# Editing a minibinder against a Nocardiopsis DUF5753 protein

Our target is a DUF5753 domain-containing protein from Nocardiopsis.

Target sequence: MYLQTEAYSRAVIRYGAPWLSANELAERAQHRARRAQQMAKALSPVIWLVVDQSLLMRRYGSAQVQLEQLEYVVDLVEKERVNLLVVPVDEPRHAGNNGPFRVITSADQPEVVYVESAHQGQIITATNDVGRYRMWFAALQGVAWGPDETLRTIRNEMKRINGD

Starting binder: SDDRAERLKAKFEEKLEEYRADDDKWPSEDGPGSLAGALSDDFLFAYPDAVKDFDDDDDDDDDDDDDLLEPVTIKIYFPAPR

This is the structural model for those sequences.
């Protein structure tokens, strides 16, 4: 359920949960790393991930930790484990104003949407609502950079981190 | 169809709670507003497992399903913070 390196996970958890002991931190980071390896090798689910460009710029840990995390993501994309697209920071046609969401499709099951609020998640199955989220995702995908330009943008961010 | 969707929703809620308890994580550990949040999604395992368990409970056909499992597609959007 995680696509993070262990070092990146440690950095994120350290600042998000500063009350943890060193052993607790290490155990949680190692758990995330084991789940990330399982996800990287799995054949399912097929993942389409659309993110706003500014998400690439938030750094956790050292420059090297951030670089390694971005390299890991690029590797997953090049292996086609994850289909990643980036919405440009200056794109005015933005259909994502309602916050993060997931649209889940399978051949055998009704399509569902998951929306996480600050308090709890909501699973949406009503056909009209699911249709709206499907259209919002399509609109976001339609204004995102293509796959090659997305990778170029990520590699440019990696160069920026190195030049600092 | 509606009844099937509601039963799948209930199974999915069950699996999501199991994964959240197993991960023993706090919301602040996810790094909201960053790539970390987009990459820390419990949903990536919970839904496929829920579908698998749901099909097992409802399946009256014993064909060679482990080789023919249809892929689940998850489309995920994560925004910048305001």
């Amino acid at each position: 359920m995680y696509l993070q390196t262990e070092a990146y996970s440690r950095a994120v958890i350290r600042y998000g949960a500063p009350w943890l002991s060193a052993n607790e931190l290490a155990e949680r980071a190692q758990h995330r790393a084991r789940r990330a390896q399982q996800m990287a090798k799995a054949l399912s689910p097929v993942i389409w991930l659309v993110v706003d460009q500014s998400l690439l710029m938030r750094r956790y840990g050292s420059a090297q930790v951030q670089l390694e995390q971005l390299e890991y993501v690029v590797d997953l994309v090049e292996k086609e484990r994850v289909n990643l697209l980036v919405v440009p920071v200056d794109e005015p046609r933005h259909a994502g104003n309602n916050g993060p969401f997931r649209v889940i499709t399978s051949a055998d099951q009704p399509e569902v949407v998951y929306v996480e609020s600050a308090h709890q998640g909501q699973i949406i199955t009503a056909t009209n609502d699911v249709g709206r989220y499907r259209m919002w995702f399509a609109a976001l995908q339609g204004v995102a950079w293509g796959p090659d330009e997305t990778l170029r943008t990520i590699r440019n961010e990696m160069k920026r981190i190195n030049g600092d | 169809s509606d009844d099937r969707a509601e039963r799948l929703k209930a199974k999915f809620e069950e699996k999501l709670e199991e994964y959240r308890a197993d991960d023993d994580k706090w919301p602040s550990e996810d790094g909201p507003g960053s790539l970390a949040g987009a990459l820390s999604d419990d949903f990536l395992f919970a839904y496929p497992d829920a579908v698998k368990d749901f099909d097992d409970d409802d399946d009256d056909d014993d064909d060679d399903d482990d080789d023919l499992l249809e892929p689940v597609t998850i489309k995920i959007y994560f925004p910048a913070p305001r």

Every structure and every change in binding described here is computed, not measured.

## Glutamate in place of Ala36, serine in place of Ile74

We begin with two small nonpolar binder residues. Helical Ala36 nestles against target Tyr8, Val12 and Tyr60. Ile74, on the binder's strand, rests on target Pro45 and Ile104 and pairs its backbone with Val46 and Trp48.

This form of the binder is predicted to grip less tightly than the start, which remains our working design. No reliable bound structure emerges. Glutamate may crowd a snug site, or serine may leave a nonpolar surface uncovered; we cannot separate the two.

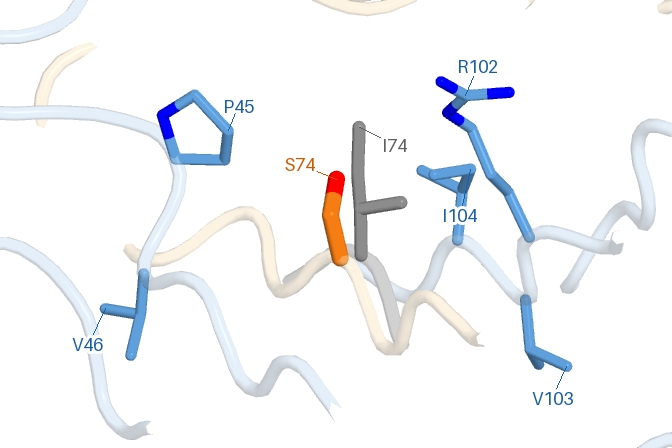
Serine in place of Ile74 near target Pro45 and Ile104, with the old side chain gray, the new one orange and target residues blue. Only one of the repeated predictions is pictured each time, with dashes for its possible hydrogen bonds; the text counts only contacts that most of the models share.

## Alanine in place of Val72, lysine in place of Phe78

On the same strand, Val72 touches target Pro45, and Phe78 touches target Pro100.

Should the binder carry these edits, its predicted affinity will hold steady, so we leave them out. Both side-chain contacts go, and Lys78 lies against target Leu55, near the like-charged Arg102. The backbone hydrogen bonds survive at both positions, which may explain the tolerance.

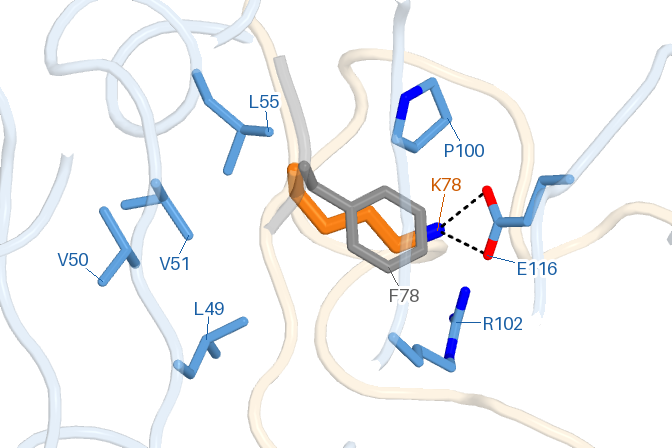
Lysine in place of Phe78, with target Leu55, Pro100 and Arg102.

## Serine in place of Arg4, histidine in place of Asp55, tyrosine in place of Pro79

Arg4, in the first helix, and loop residue Asp55 both hydrogen-bond to target Gln109. Pro79, just past the strand, sits on target Gly99 and Pro100.

Our calculations indicate that this variant disfavors complex formation, and we drop it. Ser4 loses its hydrogen bond, while His55 and Tyr79 keep those partners. The lost bond or the loss of proline's rigidity could be responsible.

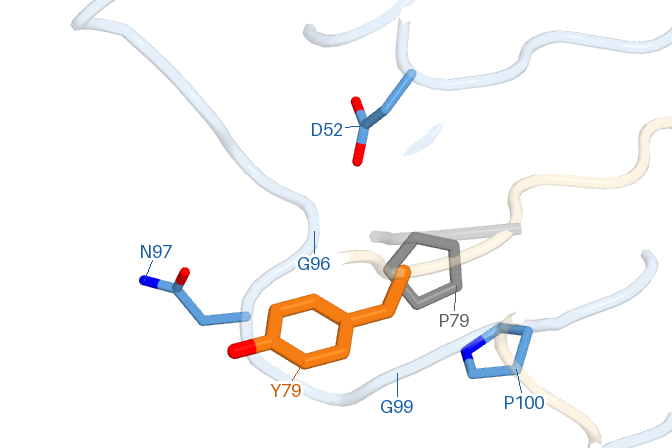
Tyrosine in place of Pro79, beside target Gly99 and Pro100.

## Asparagine in place of Lys25, isoleucine in place of Trp26, tyrosine in place of Glu29

These share a binder loop. Lys25 grazes the target, Trp26 leans on target Trp19, and Glu29 forms salt bridges with target Arg28 and Arg32.

The variant is a comparable predicted hit to the working design and is not kept. Asn25 has no lasting contact, Ile26 meets target Leu20 and Arg28, and Tyr29 meets Pro100, Glu116 and Ser117. New packing may offset the lost salt bridges.

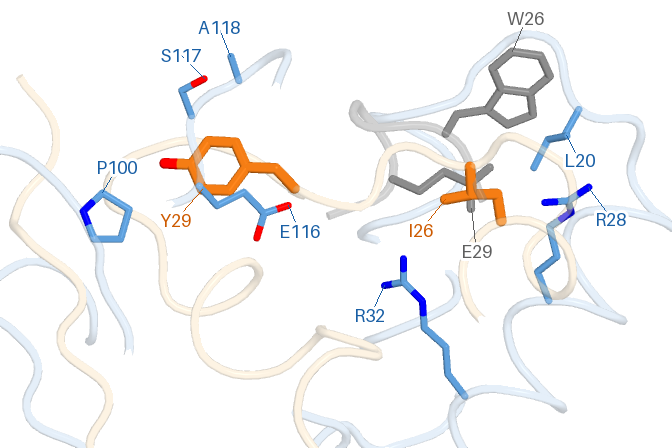
Tyrosine in place of Glu29 and isoleucine in place of Trp26, with target Leu20, Arg28, Arg32 and Glu116, the old binder overlaid on the new pose.

## Glutamate in place of Leu16

Leu16, in the first helix, lies against target Tyr114.

The predicted effect on binding is detrimental, and we keep leucine. The variant has no dependable pose, but this is a single edit, so we can assign the loss. Burying a carboxylate against an aromatic ring probably costs too much.

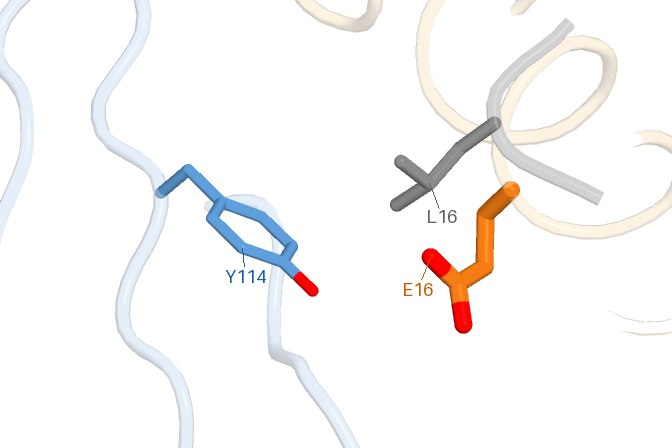
Glutamate in place of Leu16 beside target Tyr114, with the variant overlaid on the earlier design's pose.

## Tyrosine in place of Asp41, leucine in place of Asp55, methionine in place of Ile76

Loop residue Asp41 bonds to the backbone of target Met1 and pairs its charge with Arg102. Asp55 hydrogen-bonds to target Gln109, and strand residue Ile76 contacts target Leu49 and Arg102.

This form is expected to grip just as tightly, and the working design stands. Tyr41 trades its polar bonds for packing on target Arg102 and Glu116, Leu55 only brushes Gln109, and Met76 reproduces isoleucine's contacts. Neither aspartate seems indispensable.

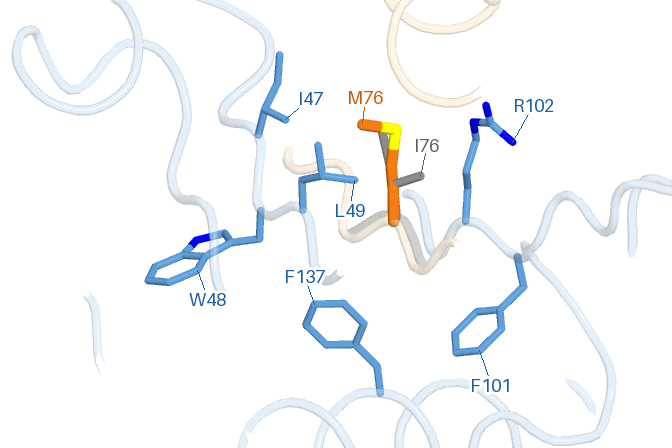
Methionine in place of Ile76, with target Leu49 and Arg102.

## Phenylalanine in place of Tyr19, serine in place of Gly31

Tyr19, in the first helix, rests on target Arg35. Loop residue Gly31 skims target Val12 and Tyr60.

With these edits, predicted affinity holds steady, and we pass over them. Phe19 still covers Arg35, suggesting the hydroxyl matters little, and Ser31 remains peripheral.

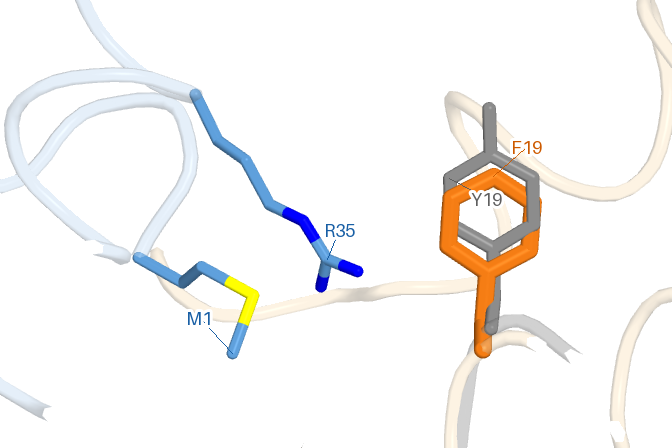
Phenylalanine in place of Tyr19, near target Met1 and Arg35.

## Glutamine in place of Glu13, asparagine in place of Asp42

Glu13, in the first helix, contacts target Ile123. Asp42, in the third, hardly reaches target Met1 and Tyr2.

Our calculations call this pair neutral toward complex formation, so neither edit stays. Both amides make less contact. Neither acid had a salt bridge to the target, so there was presumably little to lose.

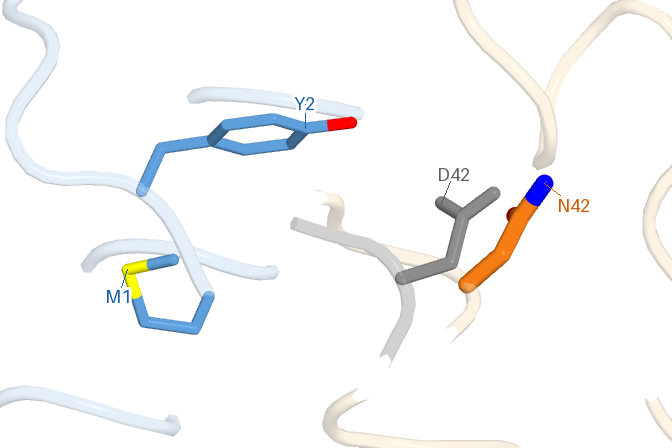
Asparagine in place of Asp42, near target Met1 and Tyr2.

## Leucine in place of Phe54

Phe54, in the third helix, presses on target Gln109.

This variant is a stronger predicted hit and becomes the working design. Yet Leu54 has no persistent target contact. Elsewhere, binder Leu35 and Leu39 gain packing on target Leu55 and Gln69, but both contacts also appeared in a weaker variant, so they do not explain the gain.

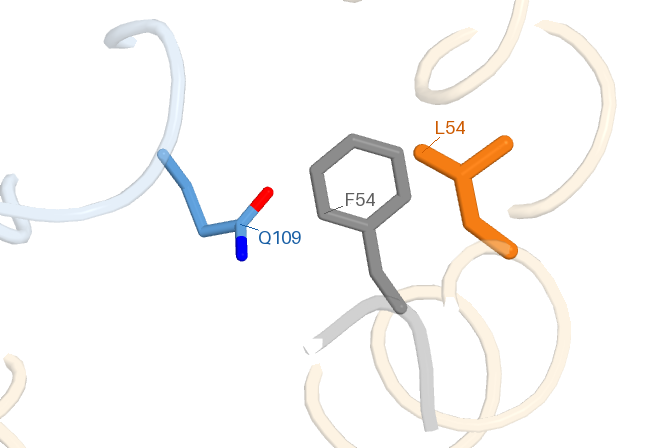
Leucine in place of Phe54, near target Gln109.

## Tyrosine in place of Phe12, tryptophan in place of Phe45

Phe12, in the first helix, covers target Ile104, Val112 and Ile123. Phe45, in the third, now touches target Tyr2 and Arg35.

The computed effect is detrimental, and both edits are discarded. Tyr12 loses Ile104, while Trp45 lies along target Arg35, Gln38 and Met39. A hydroxyl may suit the nonpolar patch poorly, though tryptophan's bulk could also be responsible.

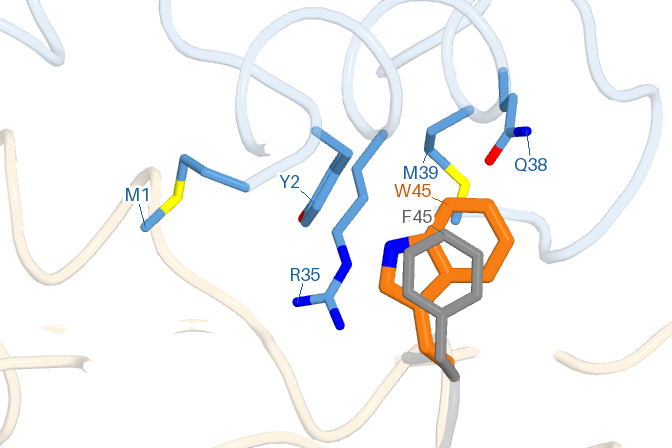
Tryptophan in place of Phe45, with target Arg35, Gln38 and Met39.

## Valine in place of Phe43, asparagine in place of Pro71

Phe43, in the third helix, contacts target Arg102 and Ile104. Pro71, just before the strand, grazes target Thr105 and Ser106.

This form is predicted to grip more tightly, and we carry both edits forward. Val43 keeps both partners and adds target Tyr114, while Asn71 reaches target Ala107. The smaller side chain may let the helix settle closer, although either edit could supply the gain.

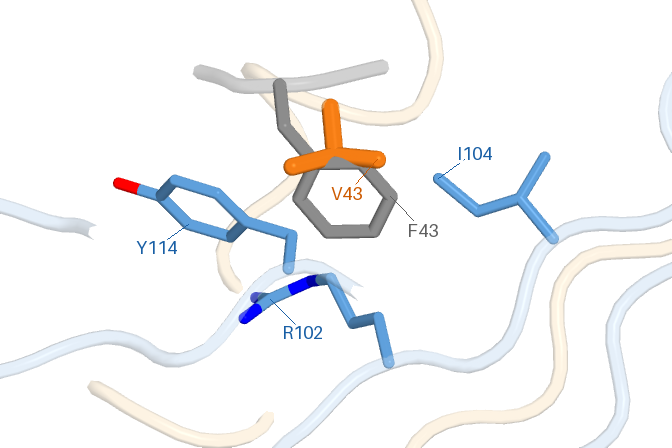
Valine in place of Phe43, with target Arg102, Ile104 and Tyr114.

## Asparagine in place of Lys25, proline in place of Gly31, glutamate in place of Phe45

In the loop, Lys25 brushes target Met1, Arg28 and Arg32, and Gly31 has no regular partner. Phe45 now lies along target Arg35, Gln38 and Met39.

Should the binder carry all three, its predicted affinity will rise, so they join the working design. Glu45 forms a salt bridge with Arg35 and a hydrogen bond to the backbone of Met1. Asn25 and Pro31 make only glancing contacts. An acid plausibly suits that arginine, and proline may stiffen the loop, but neither is tested alone.

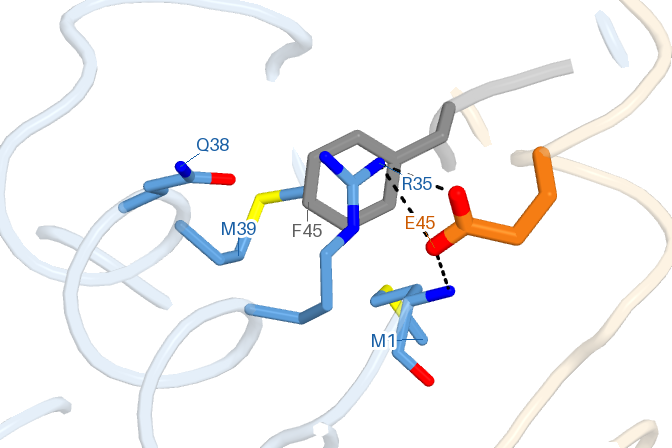
Glutamate in place of Phe45, with target Met1 and Arg35.

## Threonine in place of Ala5, valine in place of Ile76

Ala5, in the first helix, touches target Pro110. Strand residue Ile76 now reaches target Met1 as well as Leu49 and Arg102.

Our calculations indicate that the pair disfavors complex formation, and we set it aside. Thr5 adds target Thr125, while Val76 loses Met1. That lost packing might matter, or the branched threonine might strain its helix.

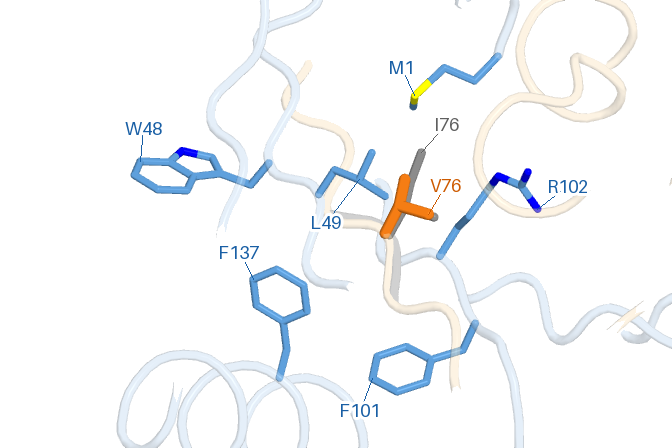
Valine in place of Ile76, with target Met1, Leu49 and Arg102.

## Lysine in place of Pro79

We return to Pro79, resting on target Gly99 and Pro100.

This variant is a weaker predicted hit, so proline stays. Lys79 touches the same residues, as tyrosine did in another weaker variant. Proline's contribution may therefore be the backbone shape it imposes at the strand's end.

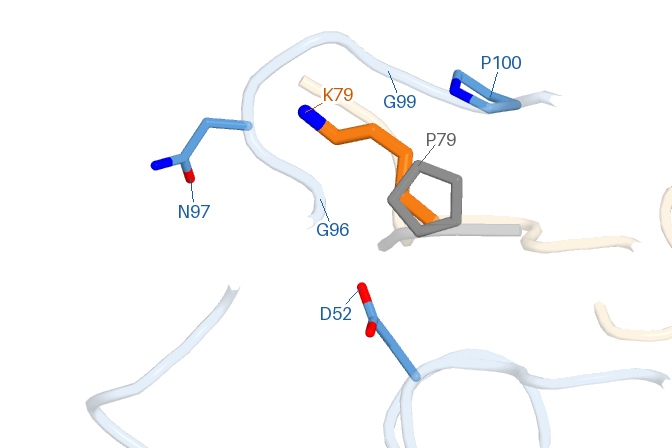
Lysine in place of Pro79, beside target Gly99 and Pro100.

## Tyrosine in place of Trp26, lysine in place of Glu70, threonine in place of Ile76

Loop residue Trp26 now leans on target Arg28 and His31, and Glu70 skims target Ser44. Ile76 contacts target Met1, Leu49 and Arg102.

The predicted effect is neutral, and we keep none of these edits. Tyr26 moves to target Ala17, Trp19 and Leu20, and Lys70 stays marginal. Thr76 loses Met1 just as valine did, so that loss alone may not explain the valine variant's decline.

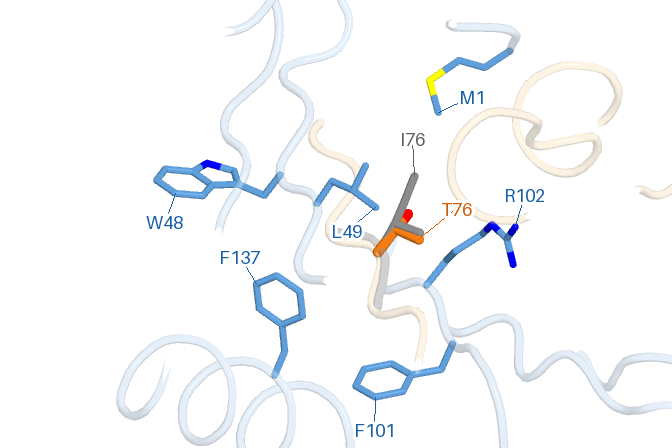
Threonine in place of Ile76, with target Met1, Leu49 and Arg102.

## Isoleucine in place of Leu44, valine in place of Phe78

Leu44, in the third helix, touches target Met1 and Pro45. Strand residue Phe78 now contacts target Pro100 and Arg102.

This form is expected to grip more tightly and becomes the working design. Ile44 adds target Ile104. Val78 keeps the backbone bonds to target Val50 and Asp52 and packs against Leu55. Better nonpolar fit is a likely reason, though we cannot divide the credit.

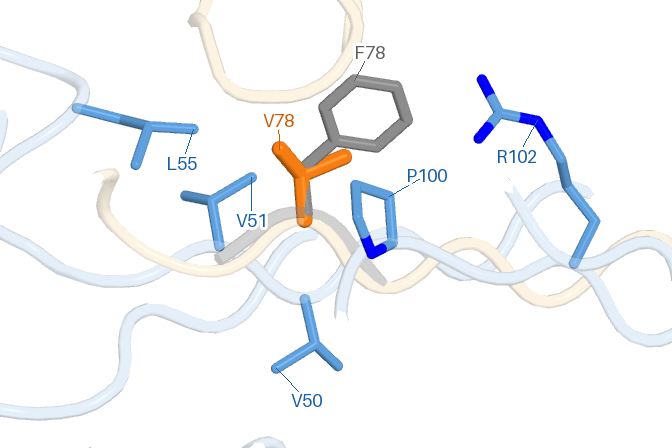
Valine in place of Phe78, with target Val50, Leu55 and Pro100.

## Methionine in place of Leu8, phenylalanine in place of Leu69

Leu8, in the first helix, sits on target Pro110 and Val112. Loop residue Leu69 hydrogen-bonds through its backbone to target Ser44.

With these edits, predicted affinity holds steady, so we leave them out. Met8 keeps leucine's partners, and Phe69 adds packing on target Ser44 and Pro45. Two hydrogen bonds vanish elsewhere, perhaps cancelling any benefit.

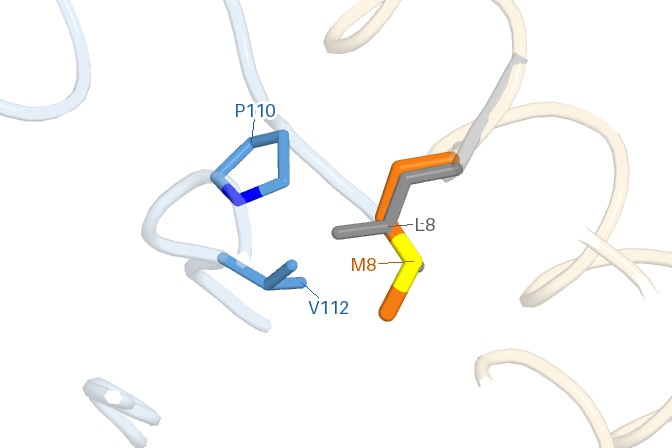
Methionine in place of Leu8, with target Pro110 and Val112.

## What this target wants from a binder

Our best design is predicted to bind far better than the start, with a confidently modelled interface. It carries the new residues Asn25, Pro31, Val43, Ile44, Glu45, Leu54, Asn71 and Val78.

Final binder: SDDRAERLKAKFEEKLEEYRADDDNWPSEDPPGSLAGALSDDVIEAYPDAVKDLDDDDDDDDDDDDDLLENVTIKIYVPAPR

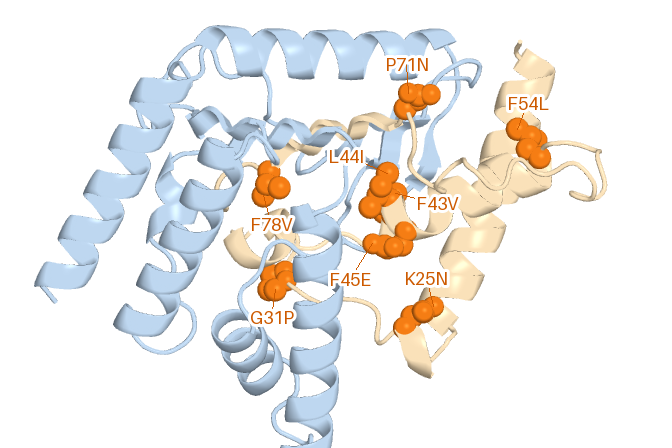
The final complex, with the target pale blue, the binder pale orange and the changed side chains as orange spheres.

The predictions favor a binder strand, residues 72 to 78, that pairs with the target's backbone on both sides. It carries nonpolar Ile74 and tolerates several side chains at 76 and 78. Its Tyr77, never edited, hydrogen-bonds to target Asp52 and His94, and proline is preferred at 79.

They also favor nonpolar residues over target Ile104, Val112, Tyr114 and Ile123: the binder's Phe12 and Leu16, with compact, branched side chains at 43 and 44. Small Ala36 fits beside target Tyr8. Acids at binder positions 30, 41 and 45 find polar partners, although the salt bridge from Glu45 to target Arg35 is absent from the final model.

The clearest things to avoid are an acid at 16 and lysine in place of Pro79. Combined edits also caution against polar replacements at 12, 36 and 74, and against tryptophan at 45.